# Side-chain substitutions in a helical minibinder against YqgF

A protein surface that mixes charged side chains, hydrophobic groups and exposed backbone poses a problem of balance: a binder must bury nonpolar area while compensating the polar groups from which it strips water. The target here is the bacterial pre-16S rRNA-processing nuclease YqgF, and the binder is a 70-residue miniprotein with two helices. All structures and binding effects below are computed predictions, not experimental observations.

Target sequence: MIFIGIDPGVKTGYAVWCTDQKKLVEVKTIGITMAMDLVRYERDMRGDLLVIVEDARKRKYFKGENINAKAQGAGSVKRDCSIWEEFLKSLGIGYVMRAPRNTKTSEQYFKKMTRWTGRTSSHARDAALLVVGMKAQNNLLIKN

Starting binder sequence: QELEELEEELEELEEAQDDFIAAFEKFFEKNDESGDDDGDDKEFDKIIEEFQNIQENILEMALRIRRRRQ

Here is the predicted structure of the unmutated complex.
Amino acid sequence: MIFIGIDPGVKTGYAVWCTDQKKLVEVKTIGITMAMDLVRYERDMRGDLLVIVEDARKRKYFKGENINAKAQGAGSVKRDCSIWEEFLKSLGIGYVMRAPRNTKTSEQYFKKMTRWTGRTSSHARDAALLVVGMKAQNNLLIKN
Amino acid sequence: QELEELEEELEELEEAQDDFIAAFEKFFEKNDESGDDDGDDKEFDKIIEEFQNIQENILEMALRIRRRRQ
């Protein structure tokens, strides 16, 4: 089966992990509409797909932080996350919304972790790390 | 009540993954300076396996939470 990692935004991180090959087969940064087209294409071609979306709406703020300023600065990405969830629900695509990580991975260490050889943006790397190493899941995980 | 416990466990797993990535980068900084390549492949494979195990636990917990909300 494949897992698709999505890092939402105008520049969308898009990554594909193949459980049979045990490797990343796509890691790239693309527009949101192209990412949605590719997800729909993979749904049409496969019956064993799971999409994992980094969901900015699940971010927690630390005590003592300026919550209002941080919340306002994330508004457009939070809207994109809502659109992704609605898109996946409406197409009956199996998905999981996951909280953002606080740690960023450099391209150098990403290549060592994943053995990926192409160039990457931080968006593409964040998407890939949502799905790297996943094992095949049963059909119950594909349905919403 | 039970859903809150599952969400707390998921947060702990996510923090463990963040800590693992940070430790992984420090590990490779030291090994790059040493220039010793013979040990890197086996320790590298072990480190990747540990990351993958954390990923699987996160997915399992996220799916348990989704099923509880349904």
């Amino acid at each position: 089966m494949i897992f698709i990692g999505i890092d939402p935004g105008v520049k969308t991180g898009y990554a594909v992990w193949c459980t049979d090959q045990k490797k990343l087969v796509e890691v790239k940064t693309i527009g949101i509409t192209m990412a949605m087209d590719l997800v729909r294409y993979e749904r049409d071609m496969r019956g064993d797909l799971l999409v994992i979306v980094e969901d900015a709406r699940k971010r927690k703020y630390f005590k003592g932080e300026n919550i209002n300023a941080k919340a306002q600065g994330a508004g457009s990405v939070k809207r994109d996350c809502s659109i992704w969830e609605e898109f996946l629900k409406s197409l009956g695509i199996g998905y999981v919304m996951r909280a953002p990580r606080n740690t960023k991975t450099s391209e150098q260490y990403f290549k060592k972790m994943t053995r990926w050889t192409g160039r990457t943006s931080s968006h593409a790397r964040d998407a890939a790390l949502l799905v790297v190493g996943m094992k095949a899941q049963n059909n119950l995980l594909i349905k919403n | 009540q039970e859903l809150e416990e599952l969400e707390e466990e998921l947060e702990e797993l996510e923090e463990a993954q963040d800590d693992f990535i940070a430790a992984f980068e420090k590990f490779f900084e030291k090994n790059d300076e040493s220039g010793d390549d013979d040990g890197d492949d086996k320790e590298f494979d072990k480190i990747i396996e540990e990351f993958q195990n954390i990923q699987e636990n996160i997915l399992e917990m996220a799916l348990r939470i989704r099923r509880r909300r349904q």

Each design applies script-chosen substitutions to the current lead, the best design so far, and these are carried forward only if it becomes the new lead. Substituted residues always belong to the binder. Because substitutions arrive in groups, explanations are inferences.

## The Tyr95–Arg98 strand and its surroundings

Design 1 introduces Glu11Asp and Glu29Met in helix 1 and Ile58Tyr in helix 2. The starting binder has no reliable placement on the target, so the old residues have no assignable contacts. Predicted affinity is essentially unchanged. The variant cannot be placed either, and the starting sequence remains the lead.

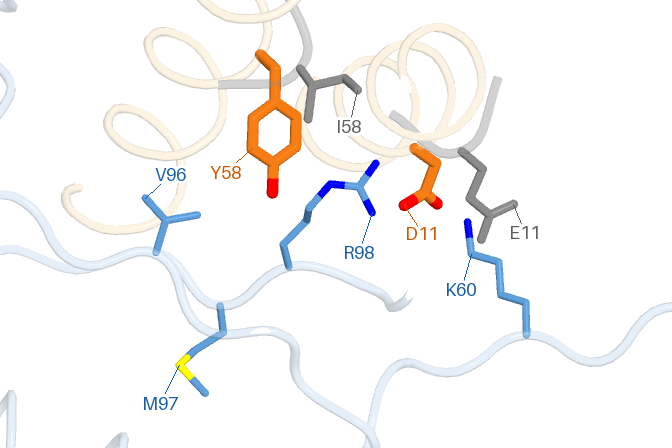
Ile58Tyr and Glu11Asp near target Lys60, Val96 and Arg98, with old side chains in gray, new ones in orange and target residues in blue. In every panel, a dashed line is a polar contact in that particular model; the text follows the consensus of the predictions, so the two can differ.

Design 2 makes Phe24Asn in helix 1 and Arg66Lys in helix 2, again with no known prior contacts. It is predicted to bind more tightly and becomes the current lead. A defined complex appears, in which Lys66 lies against target Tyr95 and hydrogen-bonds to its backbone, while Asn24 grazes target Tyr109. Either the new hydrogen bond or removal of the bulky ring could be responsible.

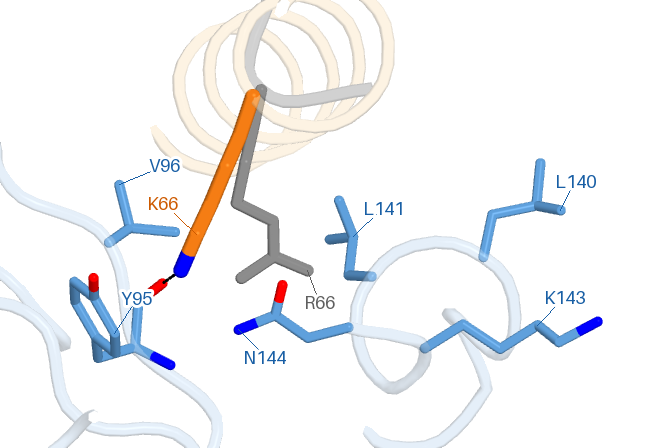
Arg66Lys beside target Tyr95, Val96, Leu141 and Asn144.

Design 3 combines Asn24Met, Asp41Arg and Gln55Lys. Asn24 is marginal to the interface and Asp41 has no persistent partner, whereas Gln55, in helix 2, hydrogen-bonds to target Arg98 and the backbone of Leu129 and Leu130 while resting on Met134. Predicted affinity falls. The binder loses its defined placement, plausibly because lysine cannot accept a hydrogen bond and brings positive charge toward Arg98.

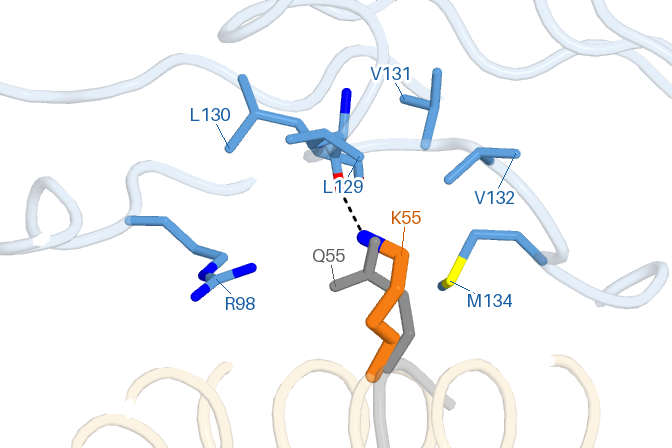
Gln55Lys among target Arg98, Leu129, Leu130 and Met134.

Design 4 carries Glu14Asp, Asn24Tyr and Lys66Leu. Glu14 brushes target Arg98 and Ala99, Asn24 brushes Tyr109, and Lys66 bonds to the Tyr95 backbone. The result is a predicted loss, with no dependable model of the complex. Leucine cannot make the lysine's hydrogen bond, although the return of an aromatic ring at position 24 is also a candidate cause.

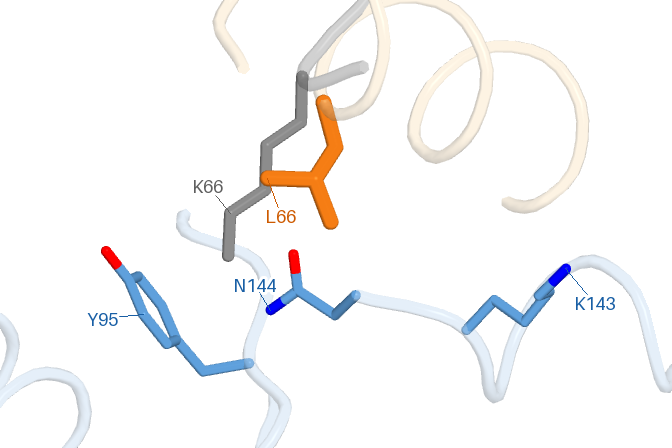
Lys66Leu, overlaid on the earlier design's pose, near target Tyr95, Lys143 and Asn144.

Design 5 pairs Gln55Tyr with Lys66Glu, replacing the amide that links target Arg98 to the Leu129–Leu130 backbone and the amine that reaches Tyr95. It is predicted to bind more weakly, and its orientation is uncertain. Tyrosine may be too large for the amide's site, and glutamate has no donor to offer a backbone carbonyl.

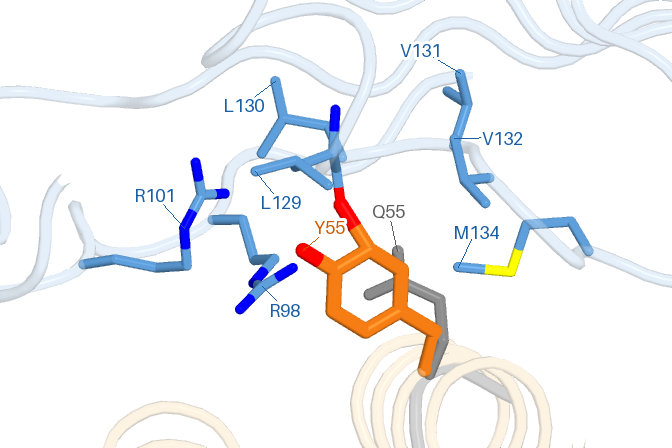
Gln55Tyr with target Arg98, Arg101, Leu129, Leu130 and Met134.

## The Gln108–Met113 helix and neighboring loops

Design 6 contains Phe28Trp, Asp32Ser and Lys66Ile. Phe28 sits against target Gln108, Tyr109 and Lys112, Asp32 just reaches Gln108, and Lys66 engages Tyr95. The design is level with the lead by the score and is not retained. Trp28 keeps the same partners, Ser32 has no lasting contact, and Ile66 only skims target Tyr95, Val96 and Asn144. The Lys66 hydrogen bond thus appears dispensable, at least in this combination.

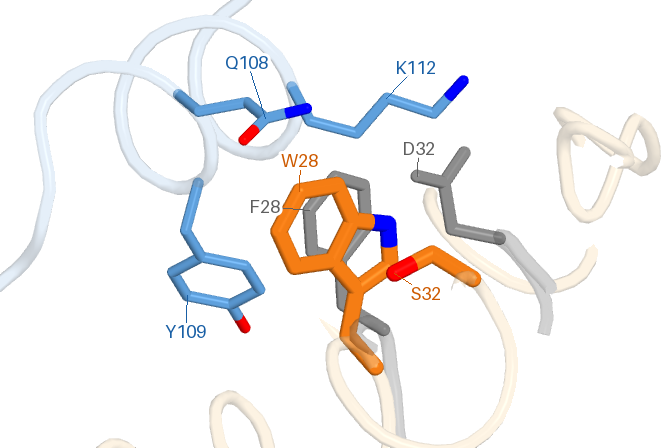
Phe28Trp and Asp32Ser facing target Gln108, Tyr109 and Lys112.

Design 7 alters helix 2 through Asp41Ala, Phe51Tyr and Gln52Leu. Asp41 is unpaired, Phe51 contacts target Met113, Leu129 and Val132, and Gln52 lies over Gly133. Predicted affinity holds steady, and the lead is unchanged. Tyr51 keeps Met113 and bonds to the Leu129 backbone, while Leu52 covers Val132 and Gly133. Elsewhere, Ala22 gains target Thr103, but Ile21 leaves Arg101 and Asp45 loses its salt bridge to Arg115, so the changes may cancel.

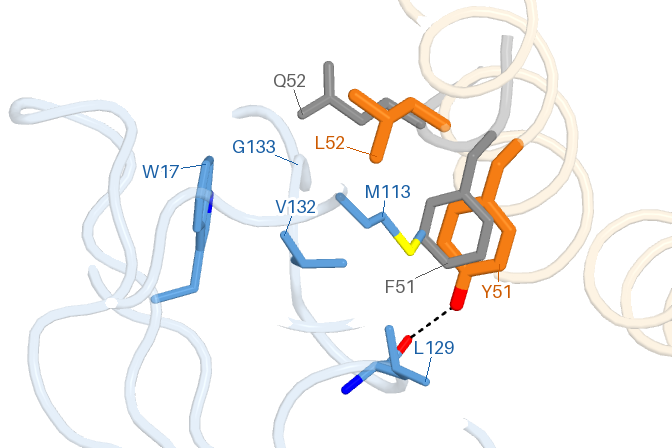
Phe51Tyr and Gln52Leu with target Trp17, Met113, Leu129, Val132 and Gly133.

Design 8 applies Glu14Asn, Phe44Trp and Phe51Ile. Glu14 is peripheral, but both phenylalanines press on target Met113, with Phe44 also touching Lys112. The design is inferior by the score and has no well-defined binding mode. Enlarging one ring while replacing the other with a shorter, branched chain probably disturbs the fit around Met113.

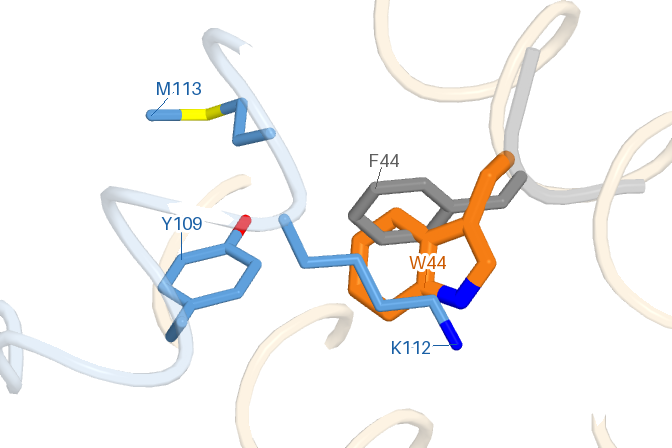
Phe44Trp next to target Tyr109, Lys112 and Met113.

Design 9 joins Asn53Gln, at a position without a steady partner, to Gln55Glu, at the amide between target Arg98 and the Leu129–Leu130 backbone. Predicted affinity falls, and the complex is no longer modelled with confidence. Although glutamate has nearly the shape of glutamine and could attract Arg98, it cannot donate to backbone carbonyls, which suggests that a donor matters here.

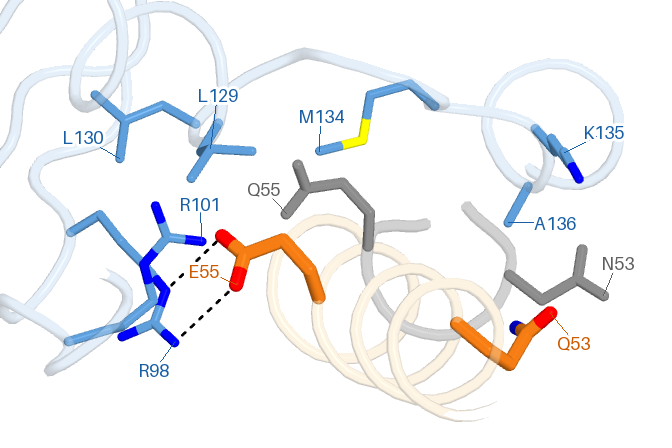
Gln55Glu and Asn53Gln near target Arg98, Leu129, Leu130, Met134 and Lys135.

Design 10 makes Glu14Ala and Glu25Gly in helix 1. Glu14 meets the target only lightly, while Glu25 hydrogen-bonds to both the side chain and backbone of target Ser106 and leans on Tyr109. A predicted loss follows, without a reliable placement. Glycine removes the side chain that made those contacts and may also loosen the helix.

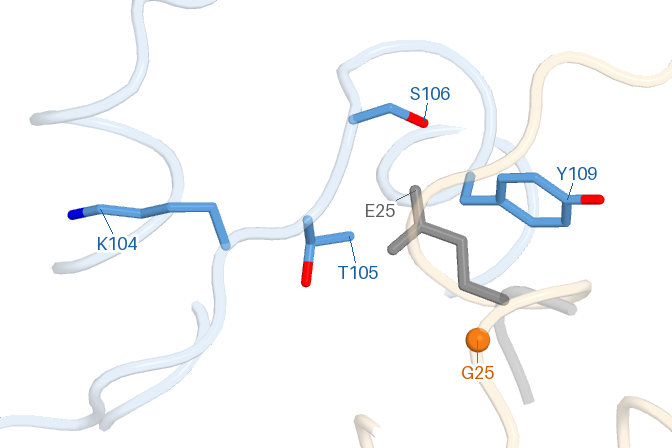
Glu25Gly opposite target Lys104, Thr105, Ser106 and Tyr109.

Design 11 introduces Ile21Leu and Glu25Gln, where Ile21 touches target Arg101 and Glu25 engages Ser106 and Tyr109. Predicted affinity rises, making this the current lead. Leu21 nestles among target Thr103, Thr105, Tyr109 and Met113, and Gln25 bonds to the backbone of Lys104 and Ser106 while contacting Thr105 and Tyr109. Binder Asp18 and Ala22 also engage Thr103, and Asp41 forms a salt bridge with target Lys112. An amide that both donates and accepts, together with leucine's different branching, may seat helix 1 more closely along this loop.

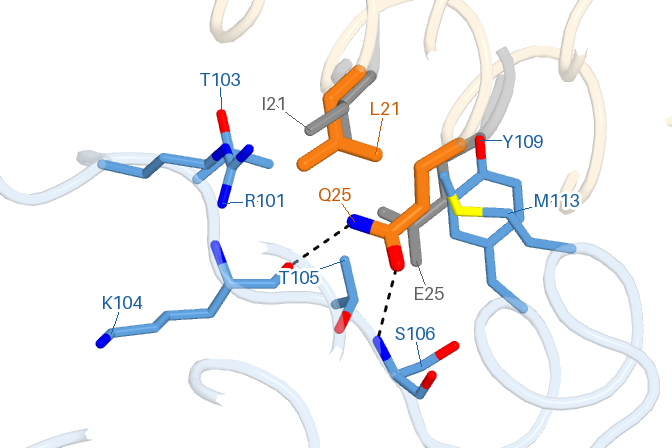
Glu25Gln and Ile21Leu along target Arg101, Thr103–Ser106, Tyr109 and Met113.

## Arg98, Arg101 and the Leu129–Gln137 segment

Design 12 comprises Gln25Trp, Ile48Arg and Gln55Met. Gln25 holds the target's Lys104 and Ser106 backbone, Ile48 rests on Met113, and Gln55 now bonds to Arg98, Arg101 and the backbone of Leu129 and Val132. The design is predicted to bind more weakly. Trp25 contacts target Ser106 and Tyr109, and Met55 contacts Leu130, Val131 and Met134, but neither makes hydrogen bonds. Arg48 bonds to the target Lys112 backbone yet approaches the like-charged Arg115. Nonpolar contact seems a poor exchange for the amide bonds, and repulsion may add to the cost.

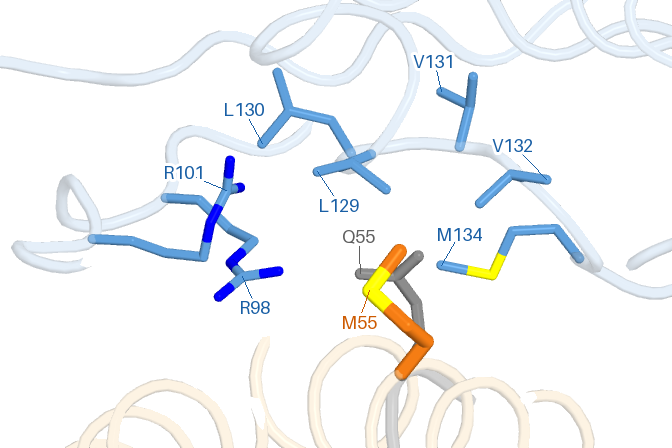
Gln55Met amid target Arg98, Arg101, Leu129–Val132 and Met134.

Design 13 brings together Gln17Met, Asp41Glu and Ile58Met. Gln17 hydrogen-bonds to target Arg98 and Arg101, Asp41 pairs with Lys112, and Ile58 lies along Arg98. It is inferior by the score. Met17 merely grazes Arg101, Glu41 pairs with target Arg115 instead, and Met58 stays on Arg98. Binder Gln55 also loses its bond to Arg98, so poorly satisfied arginines are a likely cause.

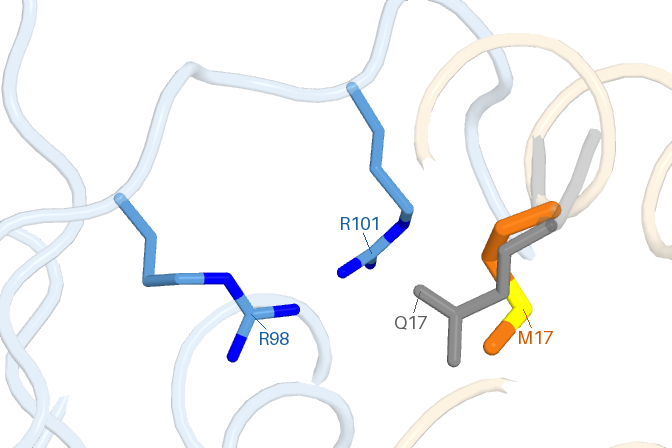
Gln17Met beside target Arg98 and Arg101.

Design 14 carries Phe28Tyr, at the ring facing target Gln108, Tyr109 and Lys112, and Gln55Asn, at the amide between the arginines and the target backbone. The outcome is a predicted gain, and both substitutions enter the lead. Tyr28 retains Tyr109 and Lys112, while Asn55 bonds to Arg98 and the backbone of Leu129, Leu130 and Val132. Binder Leu59 gains target Val96, and Glu14 bonds to the Ala99 backbone. The shorter amide may draw helix 2 inward, though its effect cannot be separated from that of Tyr28.

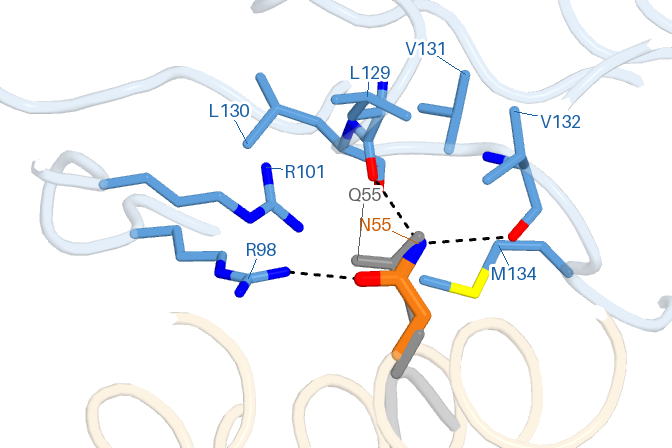
Gln55Asn with target Arg98, Arg101, Leu129–Val132 and Met134.

Design 15 makes Asp45Asn, Leu59Met and Ala62Pro in helix 2. Asp45 forms a salt bridge with target Arg115, Leu59 fits against target Phe3, Leu50, Val96, Met134 and Gln137, and Ala62 touches Val96. Predicted affinity falls sharply, and no trustworthy placement remains. Proline probably distorts the helix where it meets the target strand, and the lost charge and altered packing may contribute.

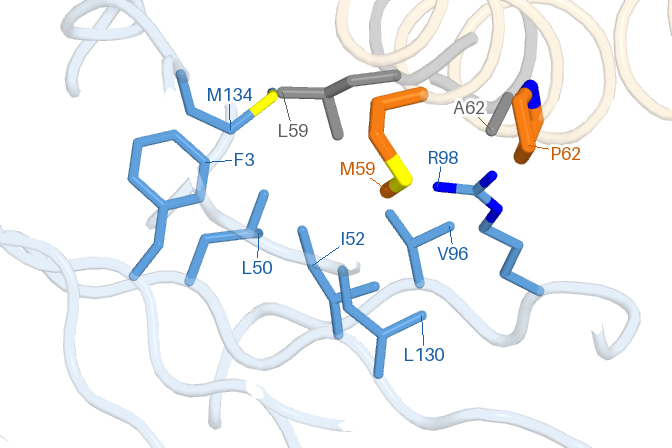
Leu59Met and Ala62Pro near target Phe3, Leu50, Val96 and Met134.

Design 16 combines Asn55Val, Glu56Arg and Leu63Arg. Asn55 bridges target Arg98 and nearby backbone, Glu56 bonds to Gln137 and the Lys135 backbone, and Leu63 covers Val96. The predicted loss is large, and the binding mode becomes indeterminate. Valine cannot replace the amide's hydrogen bonds, and the added arginines may be unwelcome near target Lys135 and the nonpolar Val96.

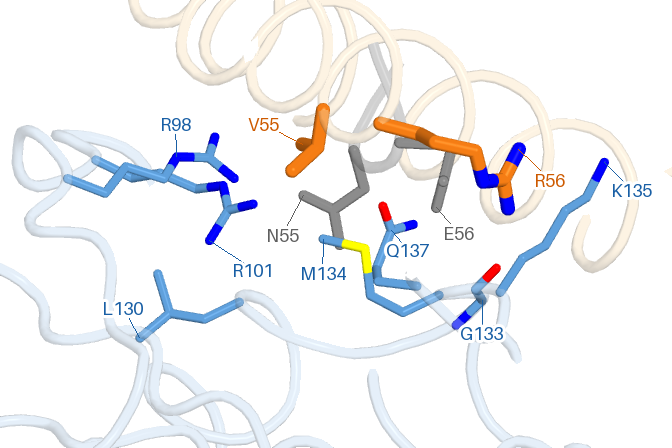
Asn55Val and Glu56Arg, overlaid on the earlier design's pose, with target Arg98, Met134, Lys135 and Gln137.

## The rim and adjoining hydrophobic patches

Design 17 contains Glu11Asp, Asp19Ala and Ile48Val. Glu11 forms a salt bridge with target Lys60, Asp19 has no regular partner, and Ile48 contacts target Met113. It is superior by the score and becomes the current lead. Asp11 and Val48 keep those partners, binder Leu21 regains a contact with Met113 lost in design 14, and Glu14 releases target Ala99. These small shifts do not clearly explain the gain, although alanine's preference for helices may help.

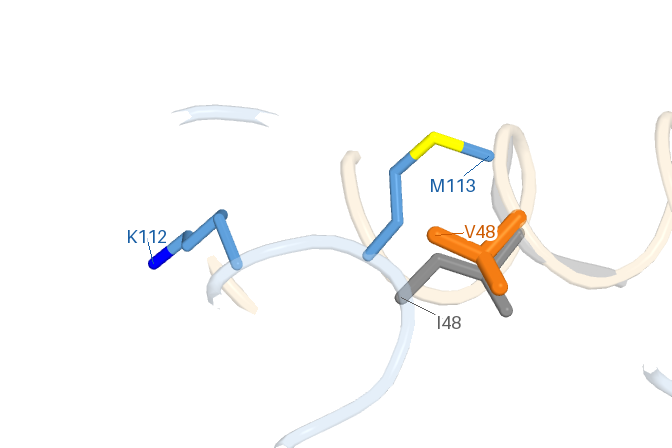
Ile48Val next to target Lys112 and Met113.

Design 18 introduces Gln52Met, Glu56Val and Glu60Asn. Gln52 lies on target Val132 and Gly133, Glu56 contacts Met134 and Lys135 and bonds to the latter's backbone, and binder Glu60 is unengaged. The design is predicted to bind more tightly and takes over as lead. Met52 extends its reach to target Trp17, Val56 sits on Met134, and Asn60 brushes Gln137. Added hydrophobic burial may outweigh the lost hydrogen bond.

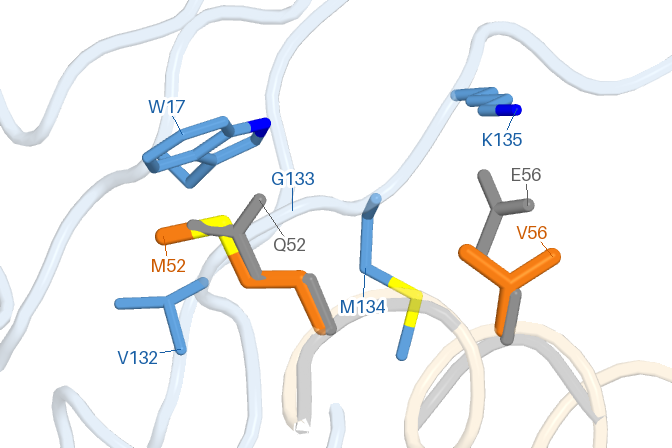
Glu56Val and Gln52Met facing target Trp17 and Val132–Lys135.

Design 19 applies Glu14Leu, Asp32Met and Glu33Lys to helix 1. Glu14 skims target Arg98 and Ala99, Asp32 hydrogen-bonds to Gln108, and Glu33 makes no stable contact. Predicted affinity is about the same, so the lead stands. Leu14 settles on Arg98, Met32 loses Gln108, and Lys33 only just reaches it. New polar contacts, including binder Glu29 with target Ser106 and Asp37 with Lys112, bring no evident net benefit.

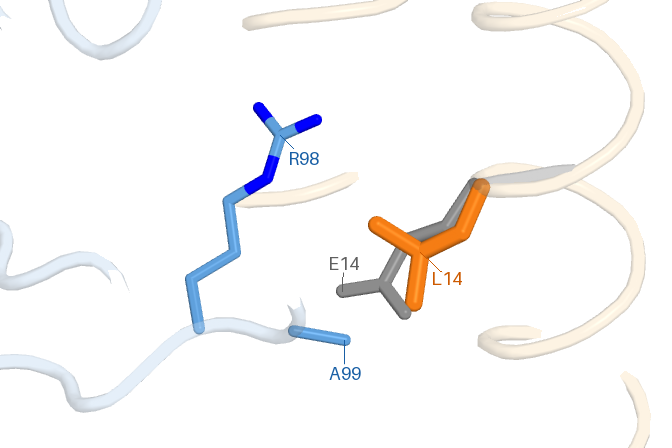
Glu14Leu beside target Arg98 and Ala99.

## The whole interface

Design 18 is the best overall, far superior to the starting binder by the score and modelled with a confident interface. It carries Glu11Asp, Asp19Ala, Ile21Leu, Phe24Asn, Glu25Gln, Phe28Tyr, Ile48Val, Gln52Met, Gln55Asn, Glu56Val, Glu60Asn and Arg66Lys.

Final binder sequence: QELEELEEELDELEEAQDAFLAANQKFYEKNDESGDDDGDDKEFDKIVEEFMNINVNILNMALRIKRRRQ

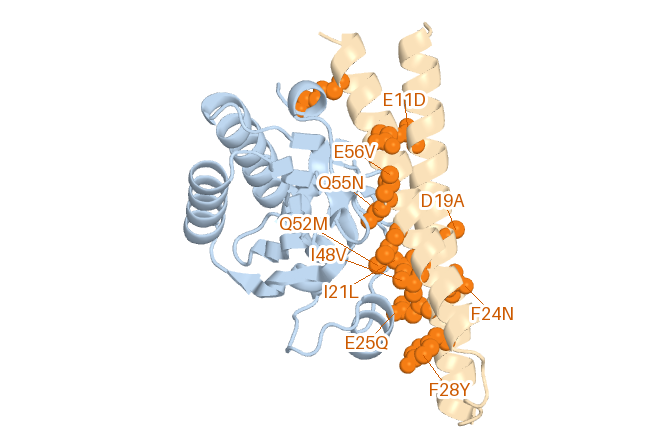
The final complex, with the target in pale blue, the binder in pale orange and side chains that differ from the start as orange spheres.

The predictions favor neutral amides where the target presents backbone groups and arginines. Binder Asn55 links target Arg98 and Arg101 to the Leu129 and Val132 backbone, Gln17 engages the same arginines, and Gln25 holds the Lys104 and Ser106 backbone. Acidic residues support this network, with Asp18 bonding to target Asn102 and Thr103, and Asp11 and Asp41 pairing with target Lys60 and Lys112.

Around these polar anchors, the models favor closely fitted nonpolar side chains. Binder Leu21, Phe44, Val48 and Phe51 surround target Met113, and an aromatic ring at position 28 covers Tyr109 and Lys112. Met52 and Val56 cover target Trp17 and the Val132–Met134 loop, while Leu59, Ala62 and Leu63 meet target Val96.

With the caveat that no substitution is tested alone, the predictions disfavor charged, aromatic or aliphatic replacements for the amide at position 55, hydrophobic replacements at 17 and 25, and large hydrophobic residues at 24. They also argue against reshaping the phenylalanine pair with tryptophan and isoleucine, adding positive charge beside the target's arginines, and placing glycine or proline within the contacting helices.